Client: My target is a YbaB/EbfC family nucleoid-associated protein from Streptosporangiaceae: MTTTPPRTGDPELDHALAELAARTTRLEEVSRLLSETTGRGESAGGQVAVELSATGSLAALHLDPRALRLGSHGLEEAITEAFRRAEEDVARRSHDLARTAFDP

My starting minibinder is: SRVRRALRENKEVLDEFLRGLGEMAGLDGAHAMEGLDVLIDLLREYGREVGEAAEAGDRDRAERVSRRFARKQRRALRRLRRTTREVAREIARQ

Co-folded model of the target and the binder:
Amino acid sequence: MTTTPPRTGDPELDHALAELAARTTRLEEVSRLLSETTGRGESAGGQVAVELSATGSLAALHLDPRALRLGSHGLEEAITEAFRRAEEDVARRSHDLARTAFDP
Amino acid sequence: SRVRRALRENKEVLDEFLRGLGEMAGLDGAHAMEGLDVLIDLLREYGREVGEAAEAGDRDRAERVSRRFARKQRRALRRLRRTTREVAREIARQ
């Protein structure tokens, strides 16, 4: 269902108000989509995976039980690499969304 | 009219703001999201206040609201441009 701003009896003013409302609604949707964007990175053959939010917060860490065989040092390296890859993925996804959304 | 001129000014500043957000998004997504949230808050407030004044036929209030928002938008845009330059310089040094 679409909503039309109330009319003021001035066609140009009514058009400007409707345009403002439409633009605001579109930007709110873009903000929602960006906030829901996550990136994923894997390492150690998929045994380690990291998911990050658009702001860089850790959303999930997944460890296959076999990853424990890497030892503490190997696991530290695998988690660090998965994190780096997740950073790259979330940046790519967010950039693509923002590029199409902010181009008037 | 003075109201129409103020509305046009605000639309022009908004277009500049959006271009600035696009530039920031290419440098730093988190800062771009913060800038977008600021803009959305400003637009929500502006749309409500100017819409109410216009529906009431209160042209003086609509103009006052529109001029106040033009000032707020320009201040926010200057901050965004300053932050964008700072981020770009930091990236170039690395």

Where do they meet?

Consultant: Mostly along the binder's second helix, which lies against target residues including Leu17, Leu20, Leu27 and Leu34. Its first helix reaches the target's Glu12, Leu27 and Phe102. All structures and outcomes here are computed, not measured.

Client: Does the V3A/L7E variant bind more or less avidly than the start?

Consultant: About equally, by prediction, so the start stays. Both first-helix residues lose only glancing contact around target Leu13. Binder Arg4 also loses its salt bridge to target Glu12, while packing appears elsewhere.

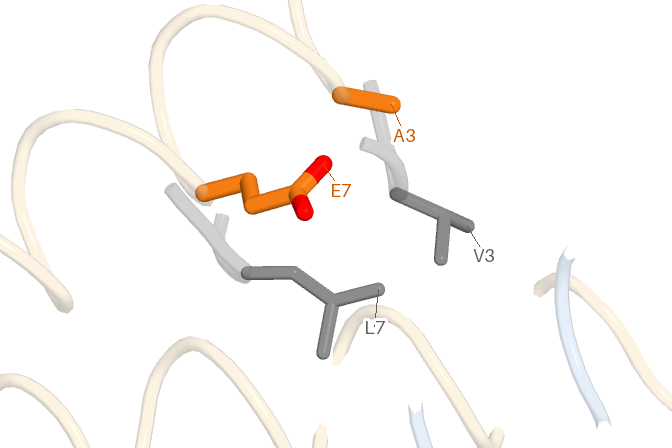
V3A/L7E, with old side chains gray and new ones orange; target residues, blue in close-ups, are too distant to appear. Only one of the repeated predictions is pictured each time, with dashes for its possible hydrogen bonds; the text counts only contacts that most of the models share.

Client: How does I40F affect the favorability of binding?

Consultant: It is predicted to go down. In the second helix, Ile40 touches target Leu27 and Glu28; phenylalanine keeps only Glu28, and binder Asp37 loses its hydrogen bond to target Ser31. The ring probably fits poorly.

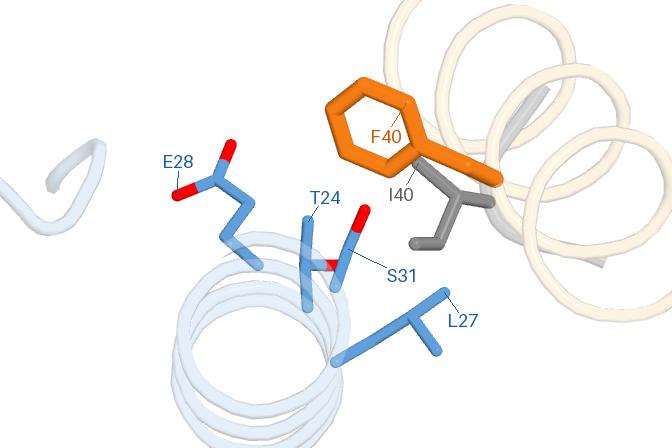
I40F with target Thr24, Leu27, Glu28 and Ser31.

Client: Is S1H better, worse or the same for binding?

Consultant: About the same, as modelled. Neither residue at the binder's tip holds any contact with the target.

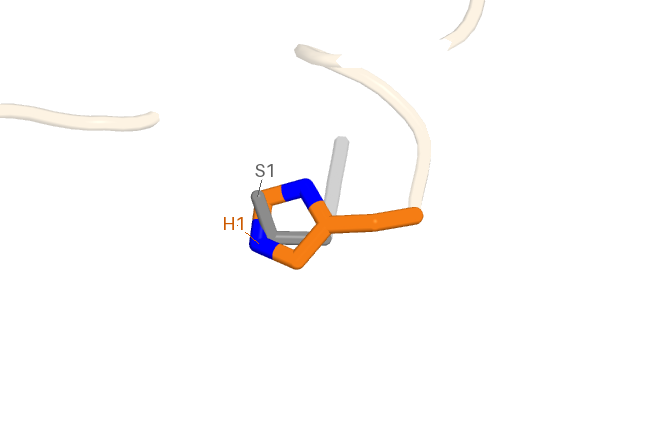
S1H, with no target residue near enough to draw.

Client: How does binding shift with L36Q/L39W?

Consultant: Far downward in the prediction, with no reliable placement of the binder. Second-helix Leu36 normally nestles among target Leu27, Val30, Ser31 and Phe102, while Leu39 grazes that same Leu27. Polar glutamine may suit this greasy patch badly, or tryptophan may crowd it; neither swap is isolated.

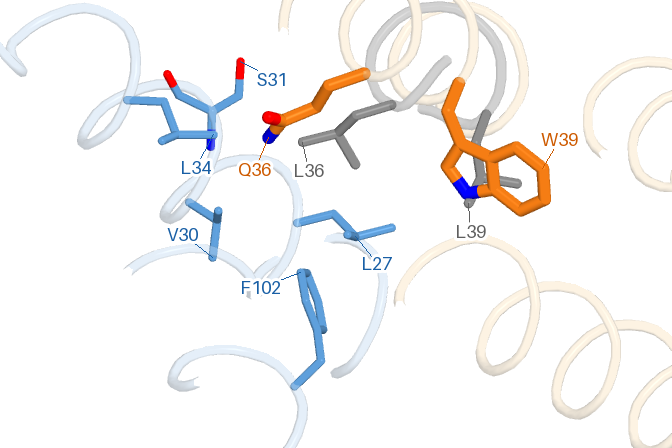
L36Q/L39W with target Leu27, Val30, Ser31, Leu34 and Phe102.

Client: Does M33S/I40Y bind more or less avidly?

Consultant: Less avidly, the predictions say. Serine gives up second-helix Met33's packing against target Leu34 and Ala54. Tyr40 trades target Leu27 for Thr24, and binder Arg44 loses its salt bridge. Either swap could be responsible, though again a ring at 40 misses Leu27.

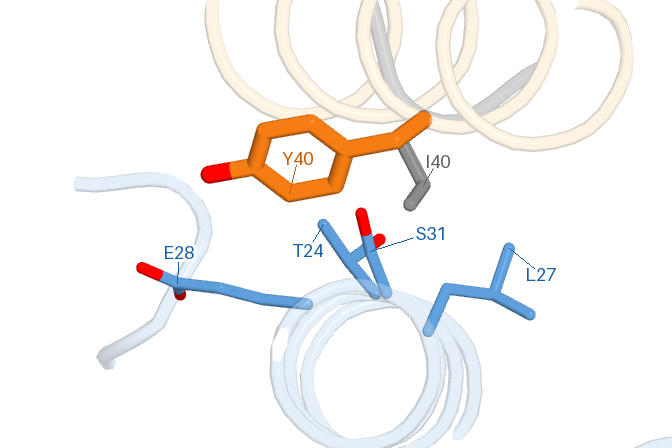
I40Y with target Thr24, Leu27, Glu28 and Ser31.

Client: What does R44L do to the favorability of binding?

Consultant: It is essentially unaffected in the model, so the start remains the best design so far. Second-helix Arg44 pairs with target Glu28, whereas leucine rests against target Thr24. That salt bridge appears replaceable.

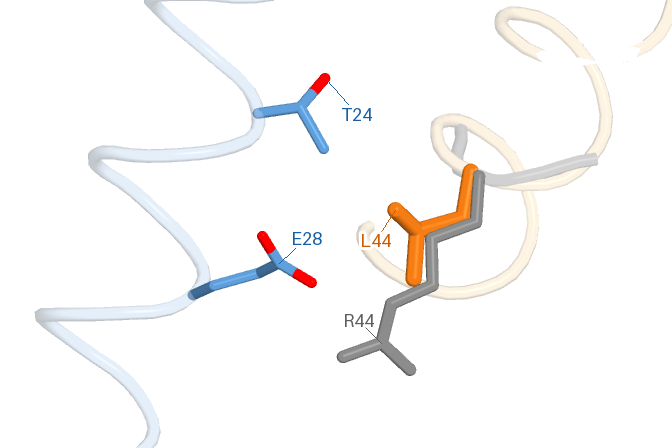
R44L with target Thr24 and Glu28.

Client: Is A25W better, worse or the same?

Consultant: Predicted binding is better, making this the best design so far. First-helix Ala25 only skims target His95, Ala98 and Phe102. Tryptophan packs against target Leu34, Ser94, His95 and Ala98 and hydrogen-bonds to the Ser94 backbone, plausibly filling space alanine leaves empty.

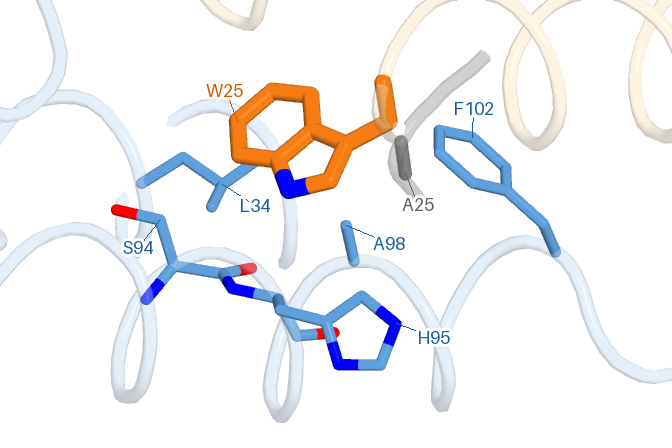
A25W with target Leu34, Ser94, His95, Ala98 and Phe102.

Client: With Trp25 carried forward, does L36I shift binding?

Consultant: No real shift is predicted, and leucine stays. Isoleucine keeps target Leu27 and exchanges Ser31 for Phe102. A similarly sized hydrophobic residue seems acceptable, even though binder Asp37 loses its hydrogen bond.

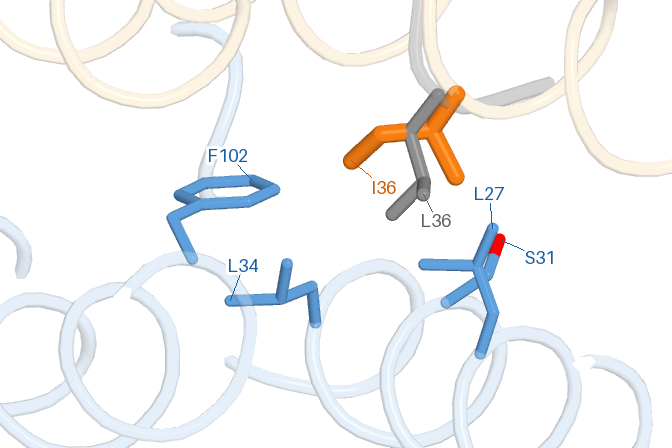
L36I with target Leu27, Ser31, Leu34 and Phe102.

Client: Does V50I bind more or less avidly than the best design so far?

Consultant: About equally, as computed. Late in the second helix, valine and isoleucine both meet target Leu17, so the extra carbon finds no new partner.

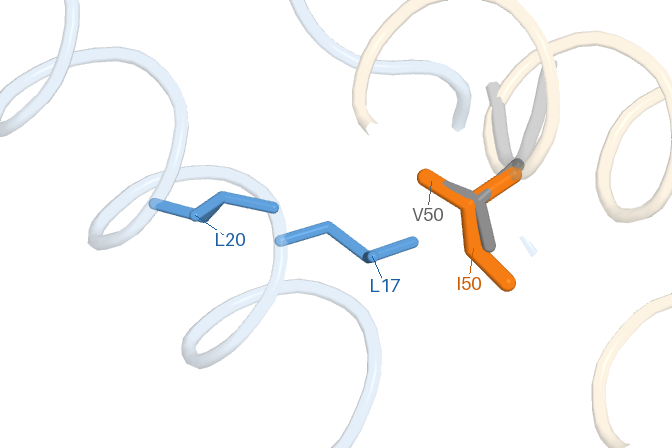
V50I with target Leu17 and Leu20.

Client: How is the favorability of binding affected by G22W/G47W?

Consultant: It is predicted to hold level, so neither is kept. The glycines hardly reach the target. First-helix Trp22 meets target His95, Ala98, Arg99 and Phe102, and second-helix Trp47 meets target Thr3 and Ala21. The contacts don't explain why this added packing brings no gain.

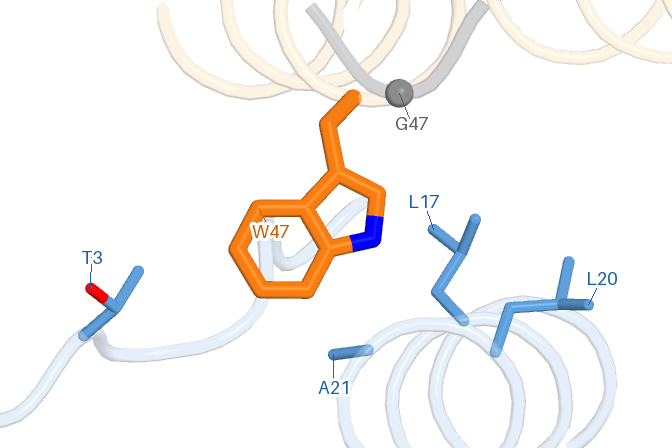
G47W with target Thr3, Leu17, Leu20 and Ala21.

Client: Is A30L/L36W better, worse or the same?

Consultant: Worse for predicted binding. Early in the second helix, residue 30 touches target Thr55 either way. Trp36 adds target Val30, Leu34, Ala98 and Ala101, but binder Leu21 loses target Phe102, and binder Asp37 loses its hydrogen bond. The large ring may displace its neighbors, though Leu30 could contribute.

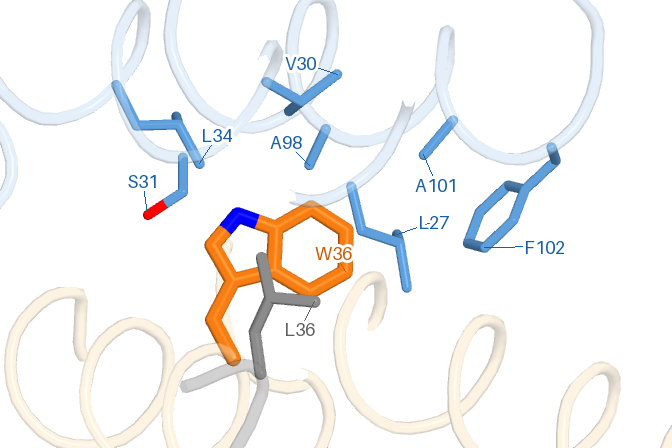
L36W with target Leu27, Val30, Ser31, Leu34, Ala98, Ala101 and Phe102.

Client: How does binding shift, if at all, with G29M/V50L?

Consultant: Upward, by prediction, and both swaps join Trp25 in the best design so far. At the start of the second helix, Gly29 has no steady partner, while methionine brushes target Ala54, Val90 and Ser94. Leu50 keeps target Leu17. Elsewhere, binder Leu43 gains target Leu20, binder Ala54 gains target Leu13, and binder Arg59 pairs with target Glu12. The binder may sit more snugly, but neither swap earns sole credit.

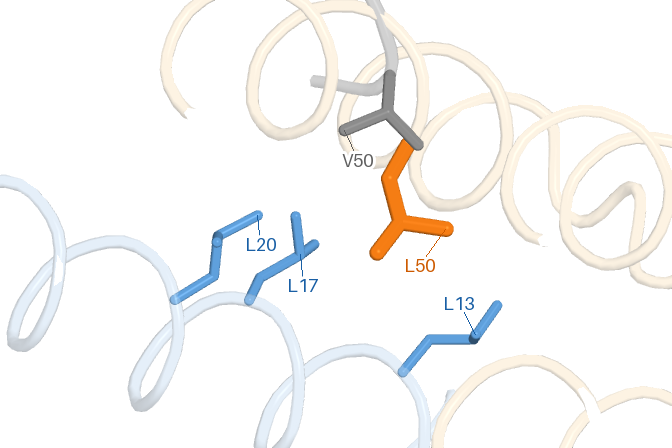
V50L with target Leu13, Leu17 and Leu20.

Client: Does adding G26E make it bind more or less avidly?

Consultant: About equally, in the model. Neither glycine nor glutamate at this first-helix position engages the target.

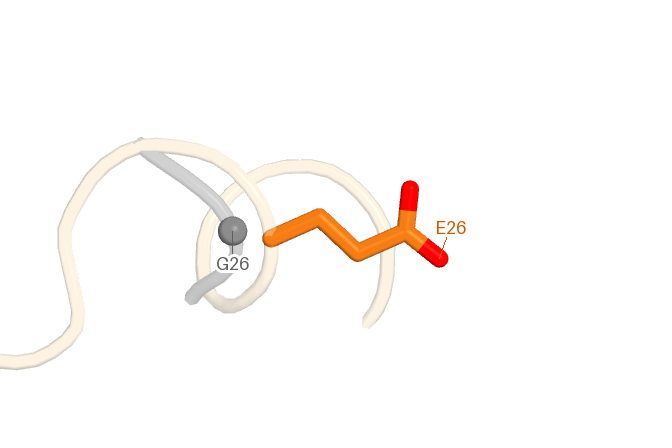
G26E, with no target residue close enough to show.

Client: How does L14Q affect the favorability of binding?

Consultant: Little change is expected, so leucine stays. First-helix Leu14 lies against target Arg23; glutamine does too and adds a hydrogen bond, perhaps only repaying the cost of shedding water.

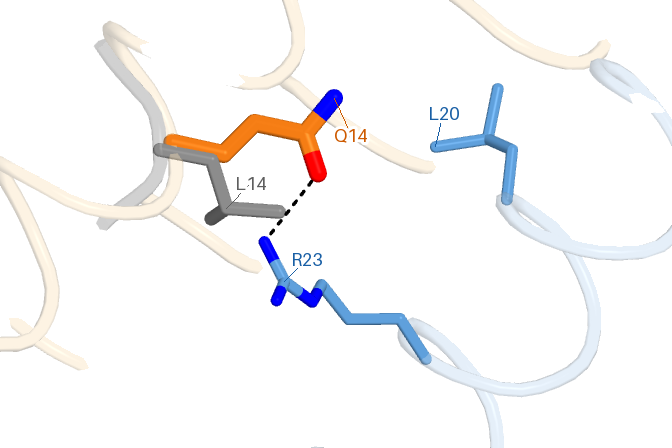
L14Q with target Leu20 and Arg23.

Client: Is W25A better, worse or the same?

Consultant: Better for predicted binding, so it becomes the best design so far. Returning to alanine trades packing against target Leu34, Ser94, Ala98 and Phe102 for faint contacts, but binder Met29 now settles against target Ser94. Trp25 and Met29 may compete for space, which would explain why tryptophan helps only while residue 29 is glycine.

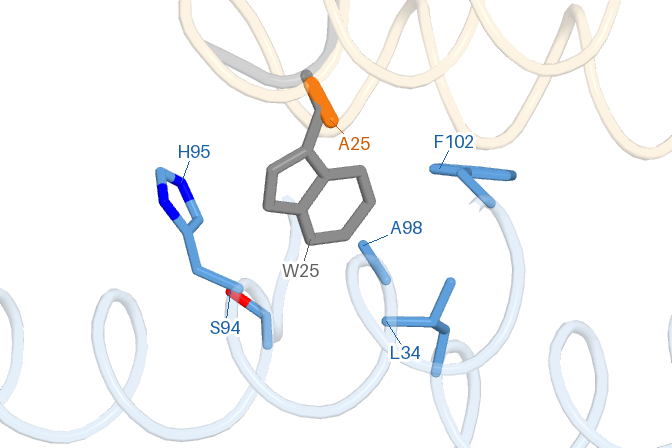
W25A with target Leu34, Ser94, His95, Ala98 and Phe102.

Client: From there, how does binding shift with M33W?

Consultant: Downward, as computed, so methionine stays. Tryptophan keeps Met33's target partners, Leu34, Ser35, Ala54 and Thr55, and adds a hydrogen bond to target Ser31. However, binder Ala30 loses Thr55, hinting that the rigid ring disturbs the local fit.

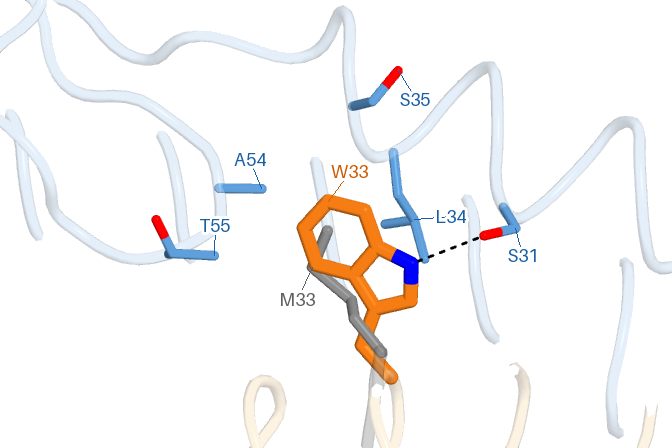
M33W with target Ser31, Leu34, Ser35, Ala54 and Thr55.

Client: Does A62V bind more or less avidly?

Consultant: About equally, by prediction, so alanine stays. Both residues touch target Leu13 from the third helix. Binder Arg59 loses its salt bridge to target Glu12 without evident net cost.

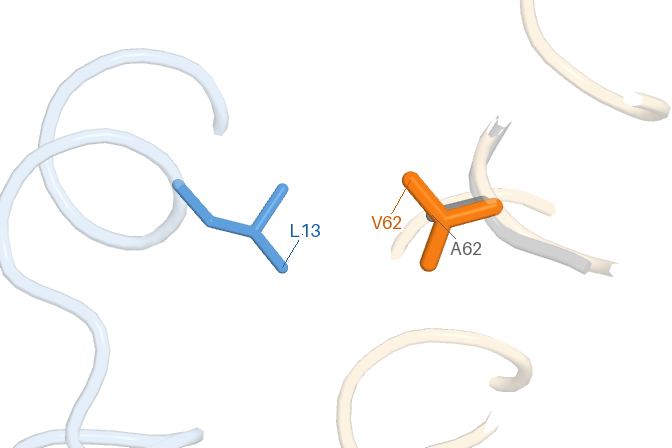
A62V with target Leu13.

Client: Which design is best overall?

Consultant: The start plus G29M/V50L, with alanine back at 25. It is predicted to bind far better than the start, through a confidently modelled interface: SRVRRALRENKEVLDEFLRGLGEMAGLDMAHAMEGLDVLIDLLREYGRELGEAAEAGDRDRAERVSRRFARKQRRALRRLRRTTREVAREIARQ

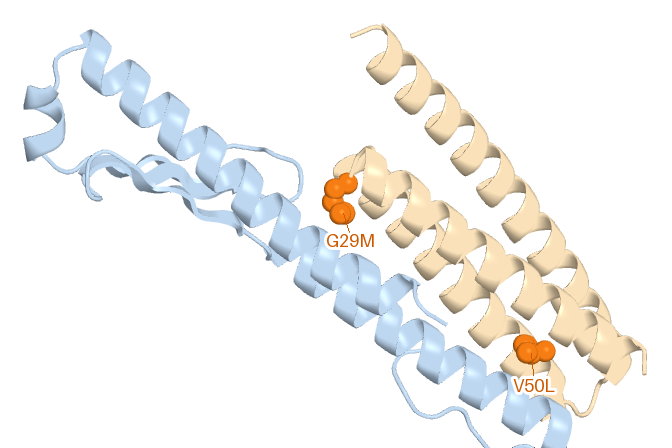
The final complex, with the target pale blue, the binder pale orange and the G29M/V50L side chains as orange spheres.

Client: What does this target want from a binder?

Consultant: The predictions favor a stripe of medium-sized, nonaromatic hydrophobic side chains along the binder's second helix: Met33 against target Leu34 and Ala54, leucine or isoleucine at 36 against target Leu27 and Phe102, and Ile40 against target Leu27. Met29 and Leu50, favored as a pair, extend it to target Ser94 and Leu17. Alongside, binder Leu18 and Leu21 cover target Phe102. Polar links, such as binder Asp37 to target Ser31 and binder Arg44 to target Glu28, appear individually dispensable.

Near target Ser94, the predictions favor a large side chain at binder position 25 or 29, but not both. They disfavor tryptophan at 33 and phenylalanine at 40, and, on the weaker evidence of paired swaps, serine at 33, tyrosine at 40, and glutamine or tryptophan at 36. Avoid adding bulk just to touch more of the target, since a side chain seems to help only when its neighbors still fit.